Biochemist: One arginine stands out on this helical toxin surface, a positive charge set among leucines and alanines. The target is a RelE/ParE-family toxin from a type II toxin-antitoxin system, and its sequence is: MSQIRYNNTTNWKIIYFSESVQQEILVMPAGFLARYLRYSDRMEVFGPDLGMPHTRAMGEGLFELRLKATEGIARVFYCTVDGKKIVVLHQFIKKTGKTPSREFETARRRMREVKKNANTQRT
The binder is a nanobody, and its starting sequence is: QVQLQESGGGLVQAGGSLRLSCAASGTIEDIILDGWYRQAPGKQREWVAGILGDGRTIYADFVKGRFTISRDNAKNTVFLQMNSLKPEDTAVYYCNRVFDVGGEPKQPWGKGTQVTVSS

Structure prediction before any mutation:
């Protein structure tokens, strides 16, 4: 499947909080990985908020990507920084129906770190 | 239905090179990601390199320019050229191909090929 991009120099860019986060994403089971990659391609064109049920804006620039597959449910948290950059912060695979509060706290802590660093660096 | 076969592993001295191949048994369309992964004894499997359906390549930081992933669609084969090998590259290397069949993602894995780098 090919997708035509209208203007690559103005597209959103997806980056990762750390190599560890990127590793965790790329070792996800197929259903999650395939869906992650399809949604990330859409985010590069359309930005961070693809709308429910795929993404949820959680306030303060934090977003949640919802991955539902035969393997179960996974969540990917990300935020935005200036310059059309989407920063992938944290992922986890749900074992139960509720997201543990520690997963949200990890994502929020990493978002604060990313935004603090962006404010002290030139684009 | 699609099966993957890795080849090209073996024993090599540090600083040497190997070229891994991953041949597919059938036609693959709508490729999402082709990837190489590795797993050393006592460690978790880690991603090494990927090539997206559109040809963009991505690499784990530890590769540091030493490995190159490529794809030959005519031969249904994905390659990993490994140069400047180090003892810490010793692992079983697995290829993985993620593709759609009628909107359903498939992810066959190969059985792996051993790479051993001696000092």
């Amino acid at each position: 499947m090919s997708q035509i991009r209208y203007n690559n120099t103005t597209n959103w860019k997806i980056i990762y909080f750390s190599e560890s986060v990127q590793q965790e994403i790329l070792v996800m089971p197929a259903g999650f990985l395939a869906r992650y990659l399809r949604y990330s391609d859409r985010m590069e064109v359309f930005g961070p908020d693809l709308g429910m049920p795929h993404t949820r804006a959680m306030g303060e620039g934090l977003f949640e990507l919802r991955l539902k597959a035969t393997e179960g449910i996974a969540r990917v948290f990300y935020c935005t920084v200036d310059g059309k950059k989407i920063v992938v912060l944290h992922q986890f695979i749900k074992k139960t129906g509720k997201t543990p509060s520690r997963e949200f706290e990890t994502a929020r802590r990493r978002m604060r770190e990313v935004k603090k660093n962006a404010n002290t660096q030139r684009t | 239905q699609v099966q993957l076969q890795e080849s090209g592993g073996g024993l090599v001295q540090a600083g040497g090179s190997l070229r891994l191949s991953c041949a597919a048994s059938g036609t693959i369309e709508d490729i999402i990601l082709d990837g190489w992964y590795r797993q050393a004894p006592g460690k978790q499997r880690e991603w090494v390199a990927g090539i997206l359906g559109d040809g963009r390549t991505i690499y784990a930081d530890f590769v540091k320019g030493r490995f190159t992933i490529s794809r030959d669609n005519a031969k249904n084969t994905v390659f990993l050229q490994m140069n400047s090998l180090k003892p810490e590259d010793t692992a079983v290397y697995y290829c993985n191909r993620v593709f759609d069949v009628g909107g359903e993602p498939k992810q066959p894995w190969g059985k792996g090929t051993q790479v051993t780098v001696s000092s």
The arginine is the target's Arg38. What surrounds it?

Structural biologist: Target Leu33, Ala34 and Leu37 form a greasy patch next to it, with Ala30 and Leu26 further along and the acids Asp41 and Glu44 on the other side. The nanobody's CDR1 and CDR3 cover the patch, while Arg56 in CDR2 pairs with the two acids. Nobody has made or tested any of these nanobodies; the structures and the binding effects alike are computed.

Biochemist: Start in CDR3 with p.Pro105Ala+p.Gln107Ser. Pro105 rests against target Ala34, and the Gln107 side chain hydrogen-bonds to the backbone of Ala30 while also contacting that residue. How does this variant compare with the starting design in affinity?

Structural biologist: It is predicted to match the reference closely, so the starting design stays the baseline. Ala105 keeps only a faint contact with Ala34, and Ser107 still touches Ala30 but without the hydrogen bond. Perhaps neither lost contact is worth much, though a paired edit could hide opposing effects.

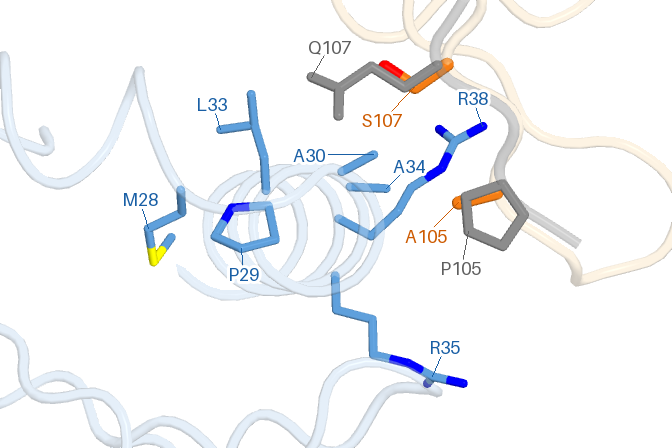
p.Pro105Ala+p.Gln107Ser near target Ala30 and Ala34, with the old side chains gray, the new ones orange and the target's residues blue. In every panel, a dashed line is a polar contact in that particular model; only those that persist from model to model count as bonds in the text.

Biochemist: Now p.Gln107Ala alone. It removes the same hydrogen bond to the Ala30 backbone. Does it help or hurt?

Structural biologist: It helps, by prediction, and becomes the baseline. Ala107 still sits against Ala30. Elsewhere, Val98 gains contact with Leu37, while Ile32 loses Ala34 and Arg56 loses its salt bridge to Asp41. A small nonpolar side chain probably suits Ala30 better than a long polar one.

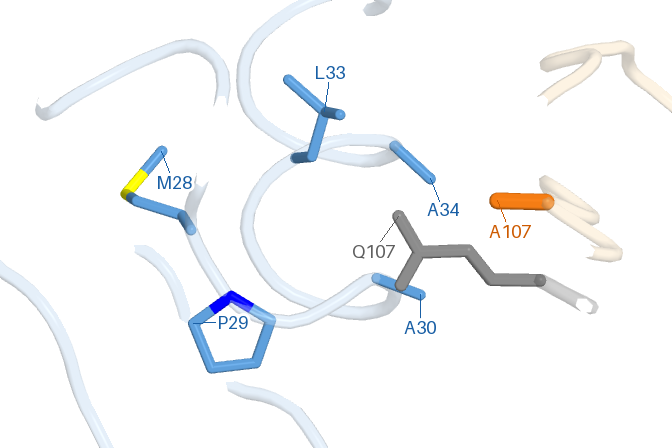
p.Gln107Ala beside target Ala30 and its neighbours Leu33 and Ala34.

Biochemist: Next is p.Ile32Leu+p.Phe99Tyr. Ile32, in CDR1, lies against target Leu37 and Arg38; Phe99, in CDR3, has no steady contact with the target. Could I order this pair without worrying about losing binding?

Structural biologist: Yes, binding is expected to improve, and the pair is carried forward. Leu32 now meets Ala34 and Arg38, Tyr99 still makes no steady target contact, and Arg56 regains Asp41. Val98 loses Leu37, however, and Tyr37 loses Leu26 packing. Leucine keeps position 32 greasy, but the round can't say which substitution matters.

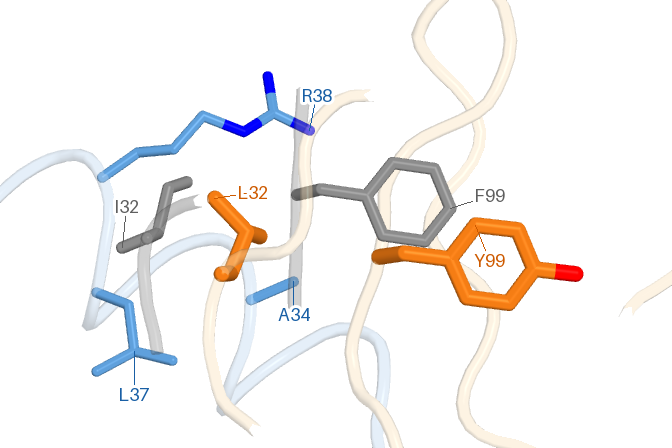
p.Ile32Leu+p.Phe99Tyr near target Ala34, Leu37 and Arg38.

Biochemist: That brings us to your arginine. In p.Val98Leu+p.Asp100Leu, both in CDR3, Val98 touches Ala34 and Asp100 forms a salt bridge with target Arg38. How does the variant compare with the baseline?

Structural biologist: It is predicted to outperform the reference, and it becomes the new baseline. Leu98 reaches Ala30, Leu33 and Ala34, whereas Leu100 only grazes Arg38, so the salt bridge is gone. The larger greasy side chain at 98 may more than repay that loss, but the two substitutions aren't separated here.

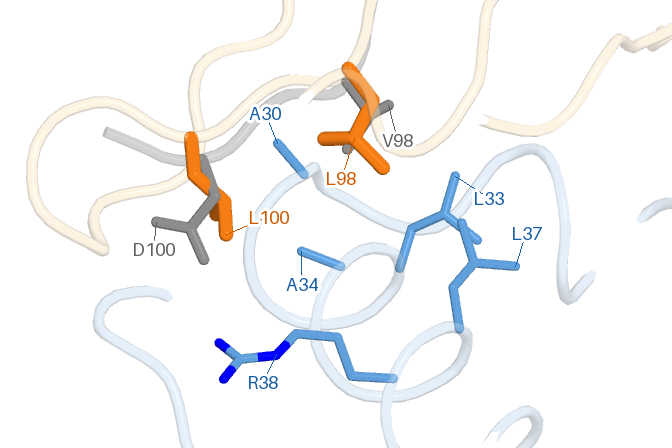
p.Val98Leu+p.Asp100Leu near target Ala30, Leu33, Ala34 and Arg38.

Biochemist: Then consider p.Gly53His+p.Leu98Trp. Gly53, in CDR2, makes no steady target contact; Leu98 covers Ala30, Leu33 and Ala34. Help or hurt?

Structural biologist: It hurts badly, according to the prediction, and the baseline stands. The model no longer settles on a trustworthy arrangement, so there are no new contacts to interpret. Tryptophan may simply be too bulky for the space Leu98 fills, but His53 came along with it.

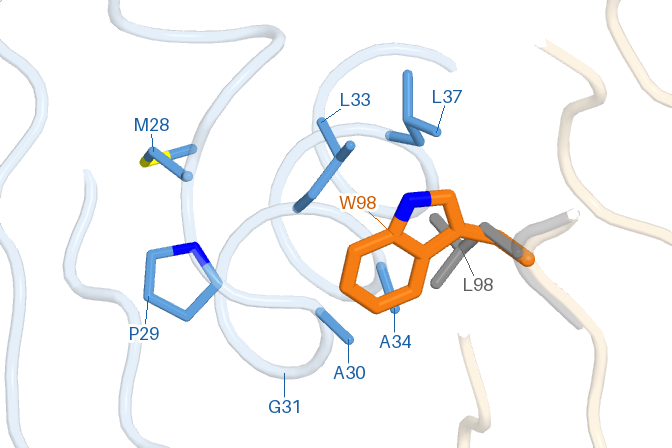
p.Leu98Trp laid onto the earlier design's pose, near target Ala30, Leu33 and Ala34.

Biochemist: Back to CDR1, with p.Leu33Met+p.Val101Asp. Leu33 sits against target Leu37, and Val101 in CDR3 has no steady contact. Is it safe to order if I want to keep binding?

Structural biologist: Yes, predicted binding holds steady, and the baseline is unchanged. Met33 touches both Leu26 and Leu37, and Asp101 still meets nothing steadily. Methionine is also nonpolar, which probably explains why it substitutes well.

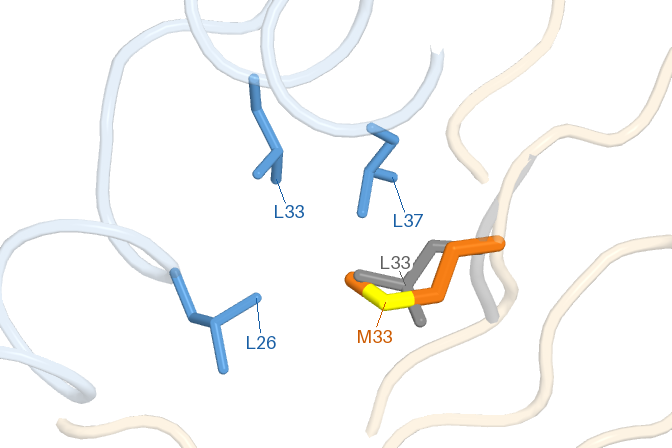
p.Leu33Met near target Leu26, Leu33 and Leu37.

Biochemist: What about p.Leu32Met+p.Tyr59Asp? Leu32 contacts Ala34, and Tyr59 in CDR2 has only a slight brush with target Gln22. How would its affinity compare with the baseline's?

Structural biologist: The model puts the two level, so the baseline stays. Met32 keeps Ala34, and Asp59 meets Gln22 as lightly as the tyrosine did. Trp47 loses its packing against Gln22 and Gln23, while Leu52 gains Leu37. Another nonpolar side chain at 32 seems acceptable.

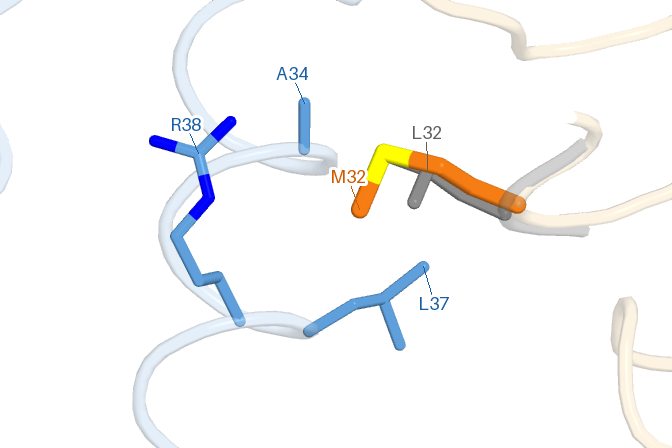
p.Leu32Met near target Ala34, Leu37 and Arg38.

Biochemist: Does p.Ile58Met help or hurt? Ile58, in CDR2, lies against target Leu26.

Structural biologist: Neither, as far as the prediction shows, and the baseline is kept. Met58 has only a light touch on Leu26, and Pro105 loses Ala30. The thinner contacts would suggest some cost, so they don't explain the level result.

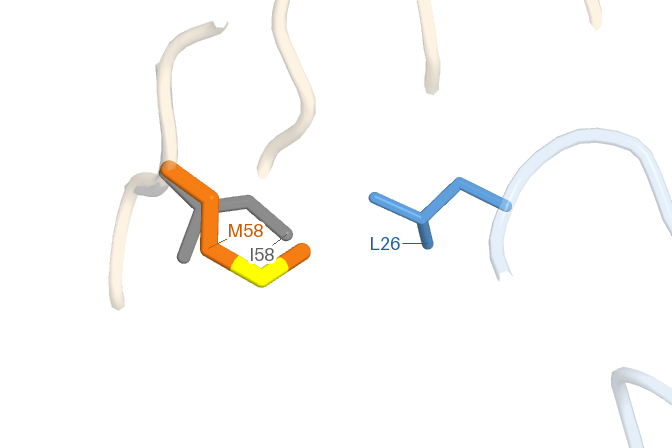
p.Ile58Met beside target Leu26.

Biochemist: Next, p.Leu52Trp+p.Ala107Val. Leu52 in CDR2 touches Leu37 only lightly, and Ala107 has a similarly light contact with Ala30. Can I order it without fear for binding?

Structural biologist: No, binding is predicted to drop sharply, and the baseline remains. Trp52 lands on Leu26 and Val107 presses on Ala30, yet Tyr37 loses Val27 and Pro105 loses Ala30 and Gly31. The added bulk probably disturbs neighbouring contacts, but the round doesn't show which substitution is responsible.

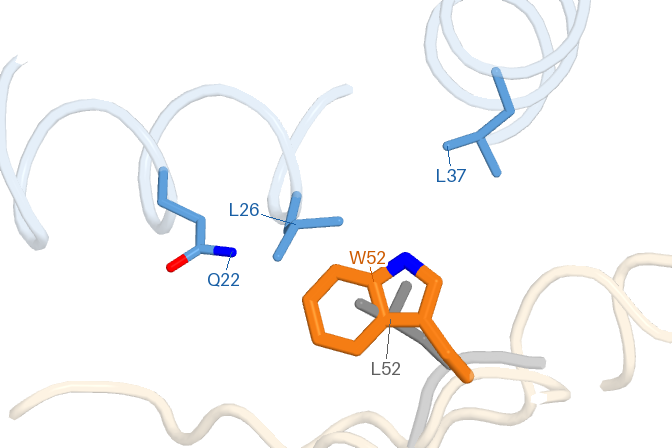
p.Leu52Trp with the old binder laid onto the new pose, near target Gln22, Leu26 and Leu37.

Biochemist: Keep the tryptophan and change its partner: p.Leu52Trp+p.Ala107Asn. The old contacts are the same light ones, to Leu37 and Ala30. How does this one compare?

Structural biologist: It falls far short of the reference in the prediction, and the baseline holds. Trp52 now sits against Leu37 and Asn107 against Ala30, while Pro105 loses Gly31. Trp52 is common to both large losses, which makes its size the leading suspect. It has never been tried alone, though.

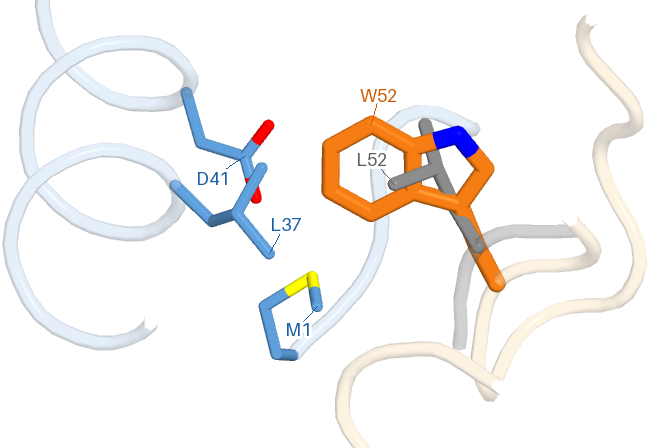
p.Leu52Trp near target Met1, Leu37 and Asp41.

Biochemist: Then p.Leu33Met+p.Ala107Ser, where Leu33 contacts Leu37 and Ala107 lightly meets Ala30. Helpful or harmful?

Structural biologist: Neither, by prediction; the baseline is retained. Met33 moves its contact to Leu26, Ser107 touches Ala30 as lightly as alanine did, and Pro105 loses Ala30 and Gly31. Serine is nearly as small as alanine, which may be why position 107 accepts it.

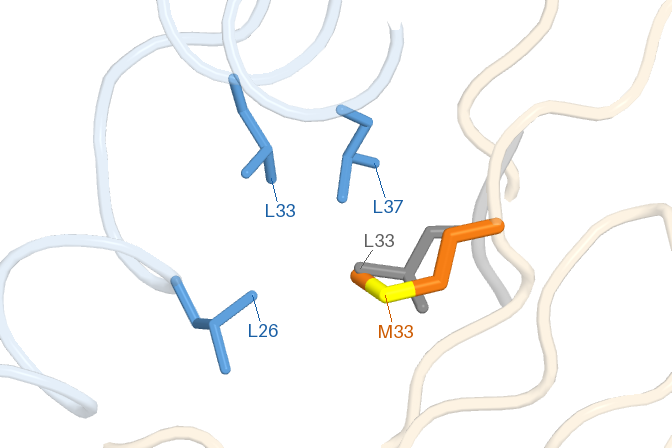
p.Leu33Met near target Leu26, Leu33 and Leu37, from the variant that also carries p.Ala107Ser.

Biochemist: And p.Leu33Met by itself, replacing the same contact with Leu37? Would binding survive?

Structural biologist: Yes, it should hold steady in the model, and the baseline doesn't change. Met33 reaches Leu26 and Leu37, though Trp47 loses its packing on Gln23. With no partner to blur the picture, leucine and methionine look interchangeable here, presumably because both are flexible and nonpolar.

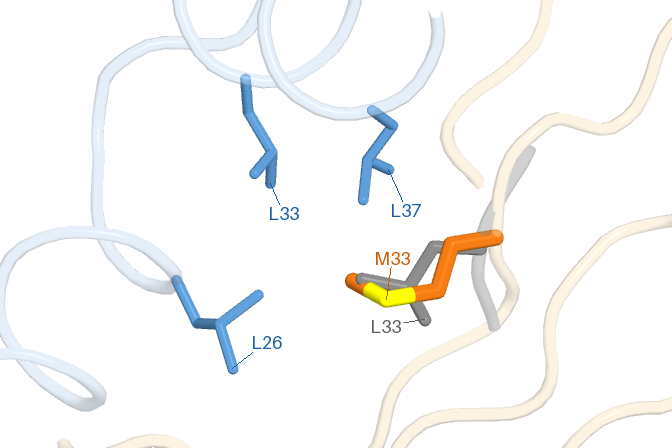
p.Leu33Met as a single substitution, near target Leu26, Leu33 and Leu37.

Biochemist: Can a negative charge return opposite Arg38? In p.Leu52Ile+p.Leu100Glu, Leu52 lightly touches Leu37 and Leu100 lightly touches Arg38. Where does that leave affinity against the baseline?

Structural biologist: About equal, on the computed ranking, so the baseline stays. Glu100 does form a salt bridge with Arg38, but Ile52 has no steady contact, Pro105 loses Ala30, and Asp54 comes close to target Glu44, which has the same charge. Any gain from the salt bridge may be offset by these changes.

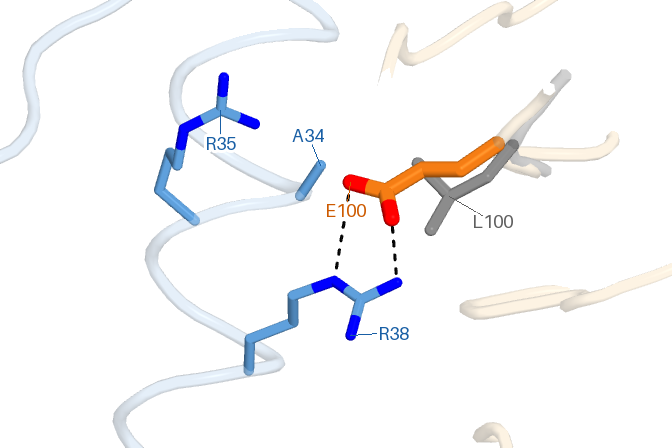
p.Leu100Glu near target Ala34, Arg35 and Arg38.

Biochemist: Now p.Arg56Tyr+p.Leu98Phe. Arg56 holds salt bridges to Asp41 and Glu44, and Leu98 covers Ala30, Leu33 and Ala34. Does the pair help or hurt?

Structural biologist: It hurts severely, by prediction, and the baseline is kept. Once more the model finds no arrangement it can trust, so new contacts can't be read. Tyr56 gives up the positive charge facing two acids, and Phe98 puts an aromatic ring where leucine fits. Either could be to blame.

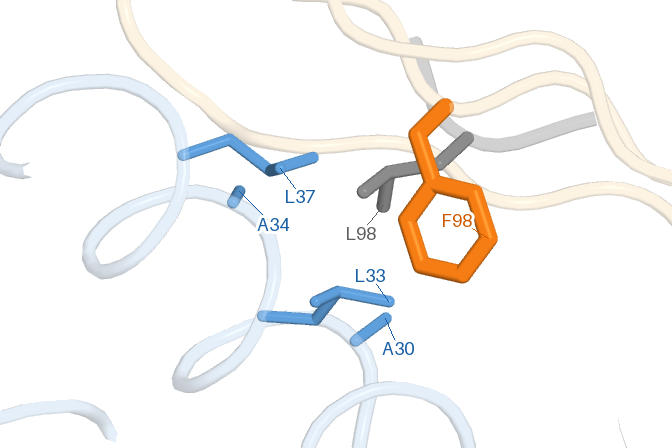
p.Leu98Phe near target Ala30, Leu33, Ala34 and Leu37.

Biochemist: Try p.Gly53His without a partner. Gly53 has no steady target contact. Could I order that and keep binding?

Structural biologist: Yes, the prediction has binding holding steady, with the baseline unchanged. His53 hydrogen-bonds to target Asp41, but Pro105 loses Ala30, so the gain may be cancelled. Since His53 is tolerated alone, suspicion for the earlier collapse with Trp98 shifts toward the tryptophan.

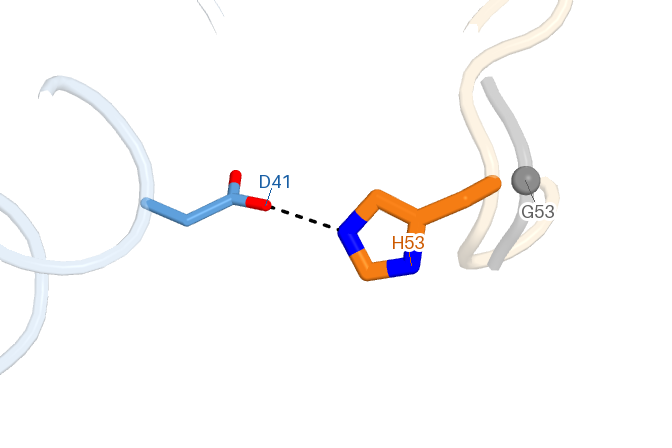
p.Gly53His beside target Asp41.

Biochemist: And p.Asp54Glu+p.Leu100Phe? Asp54 has no steady contact, and Leu100 only skims Arg38. How does it measure up to the baseline?

Structural biologist: It is predicted to match it closely, and the baseline stays in place. Phe100 contacts Ala34 and Arg38, while Glu54 still meets nothing steadily. Arg56 loses Asp41, and Pro105 loses Ala30 and Gly31. The new aromatic contact is perhaps paid for by those losses.

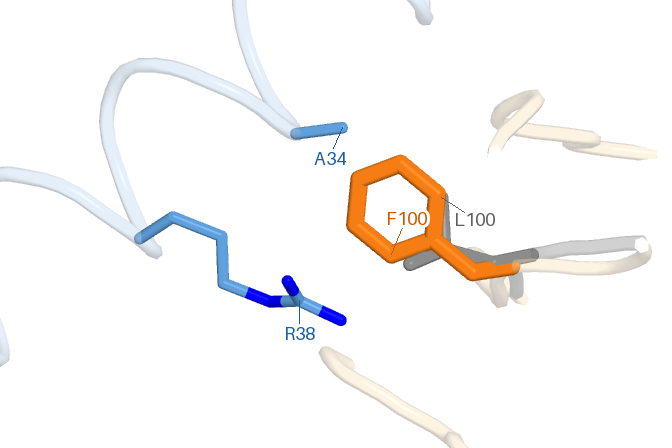
p.Leu100Phe near target Ala34 and Arg38.

Biochemist: So which design finishes as the overall best?

Structural biologist: The one carrying p.Ile32Leu, p.Val98Leu, p.Phe99Tyr, p.Asp100Leu and p.Gln107Ala. It is predicted to be far better than the start, and its modelled interface is confident. Its sequence is: QVQLQESGGGLVQAGGSLRLSCAASGTIEDILLDGWYRQAPGKQREWVAGILGDGRTIYADFVKGRFTISRDNAKNTVFLQMNSLKPEDTAVYYCNRLYLVGGEPKAPWGKGTQVTVSS

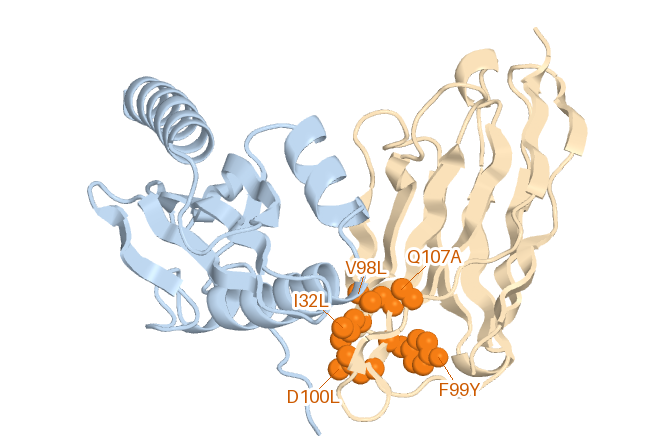
The whole final complex, target pale blue and binder pale orange, with the side chains that differ from the start as orange spheres.

Biochemist: What, then, does this target want from a binder?

Structural biologist: The predictions favor a medium-sized, greasy side chain at 98, over target Ala30, Leu33 and Ala34. Leucine arrived there in a winning pair, and both variants with an aromatic at 98 collapsed, though each had a partner. Positions 32 and 33 also favor nonpolar side chains, against Ala34 and Leu37, and methionine serves at either. At 107, beside Ala30, small is best: alanine beat glutamine outright, and serine looks equivalent.

Biochemist: And the charges?

Structural biologist: Keep Arg56 facing Asp41 and Glu44; the only variant without it failed, although Phe98 was there too. Opposite Arg38, position 100 is forgiving: leucine, glutamate and phenylalanine rank alike, so a salt bridge there isn't clearly needed. Avoid tryptophan at 52, which was present in two large losses. Tyr37, Trp47 and Asp61 hold the Leu26, Gln23 and Glu19 end of the site, and since they were never varied, the sensible course is to leave them alone.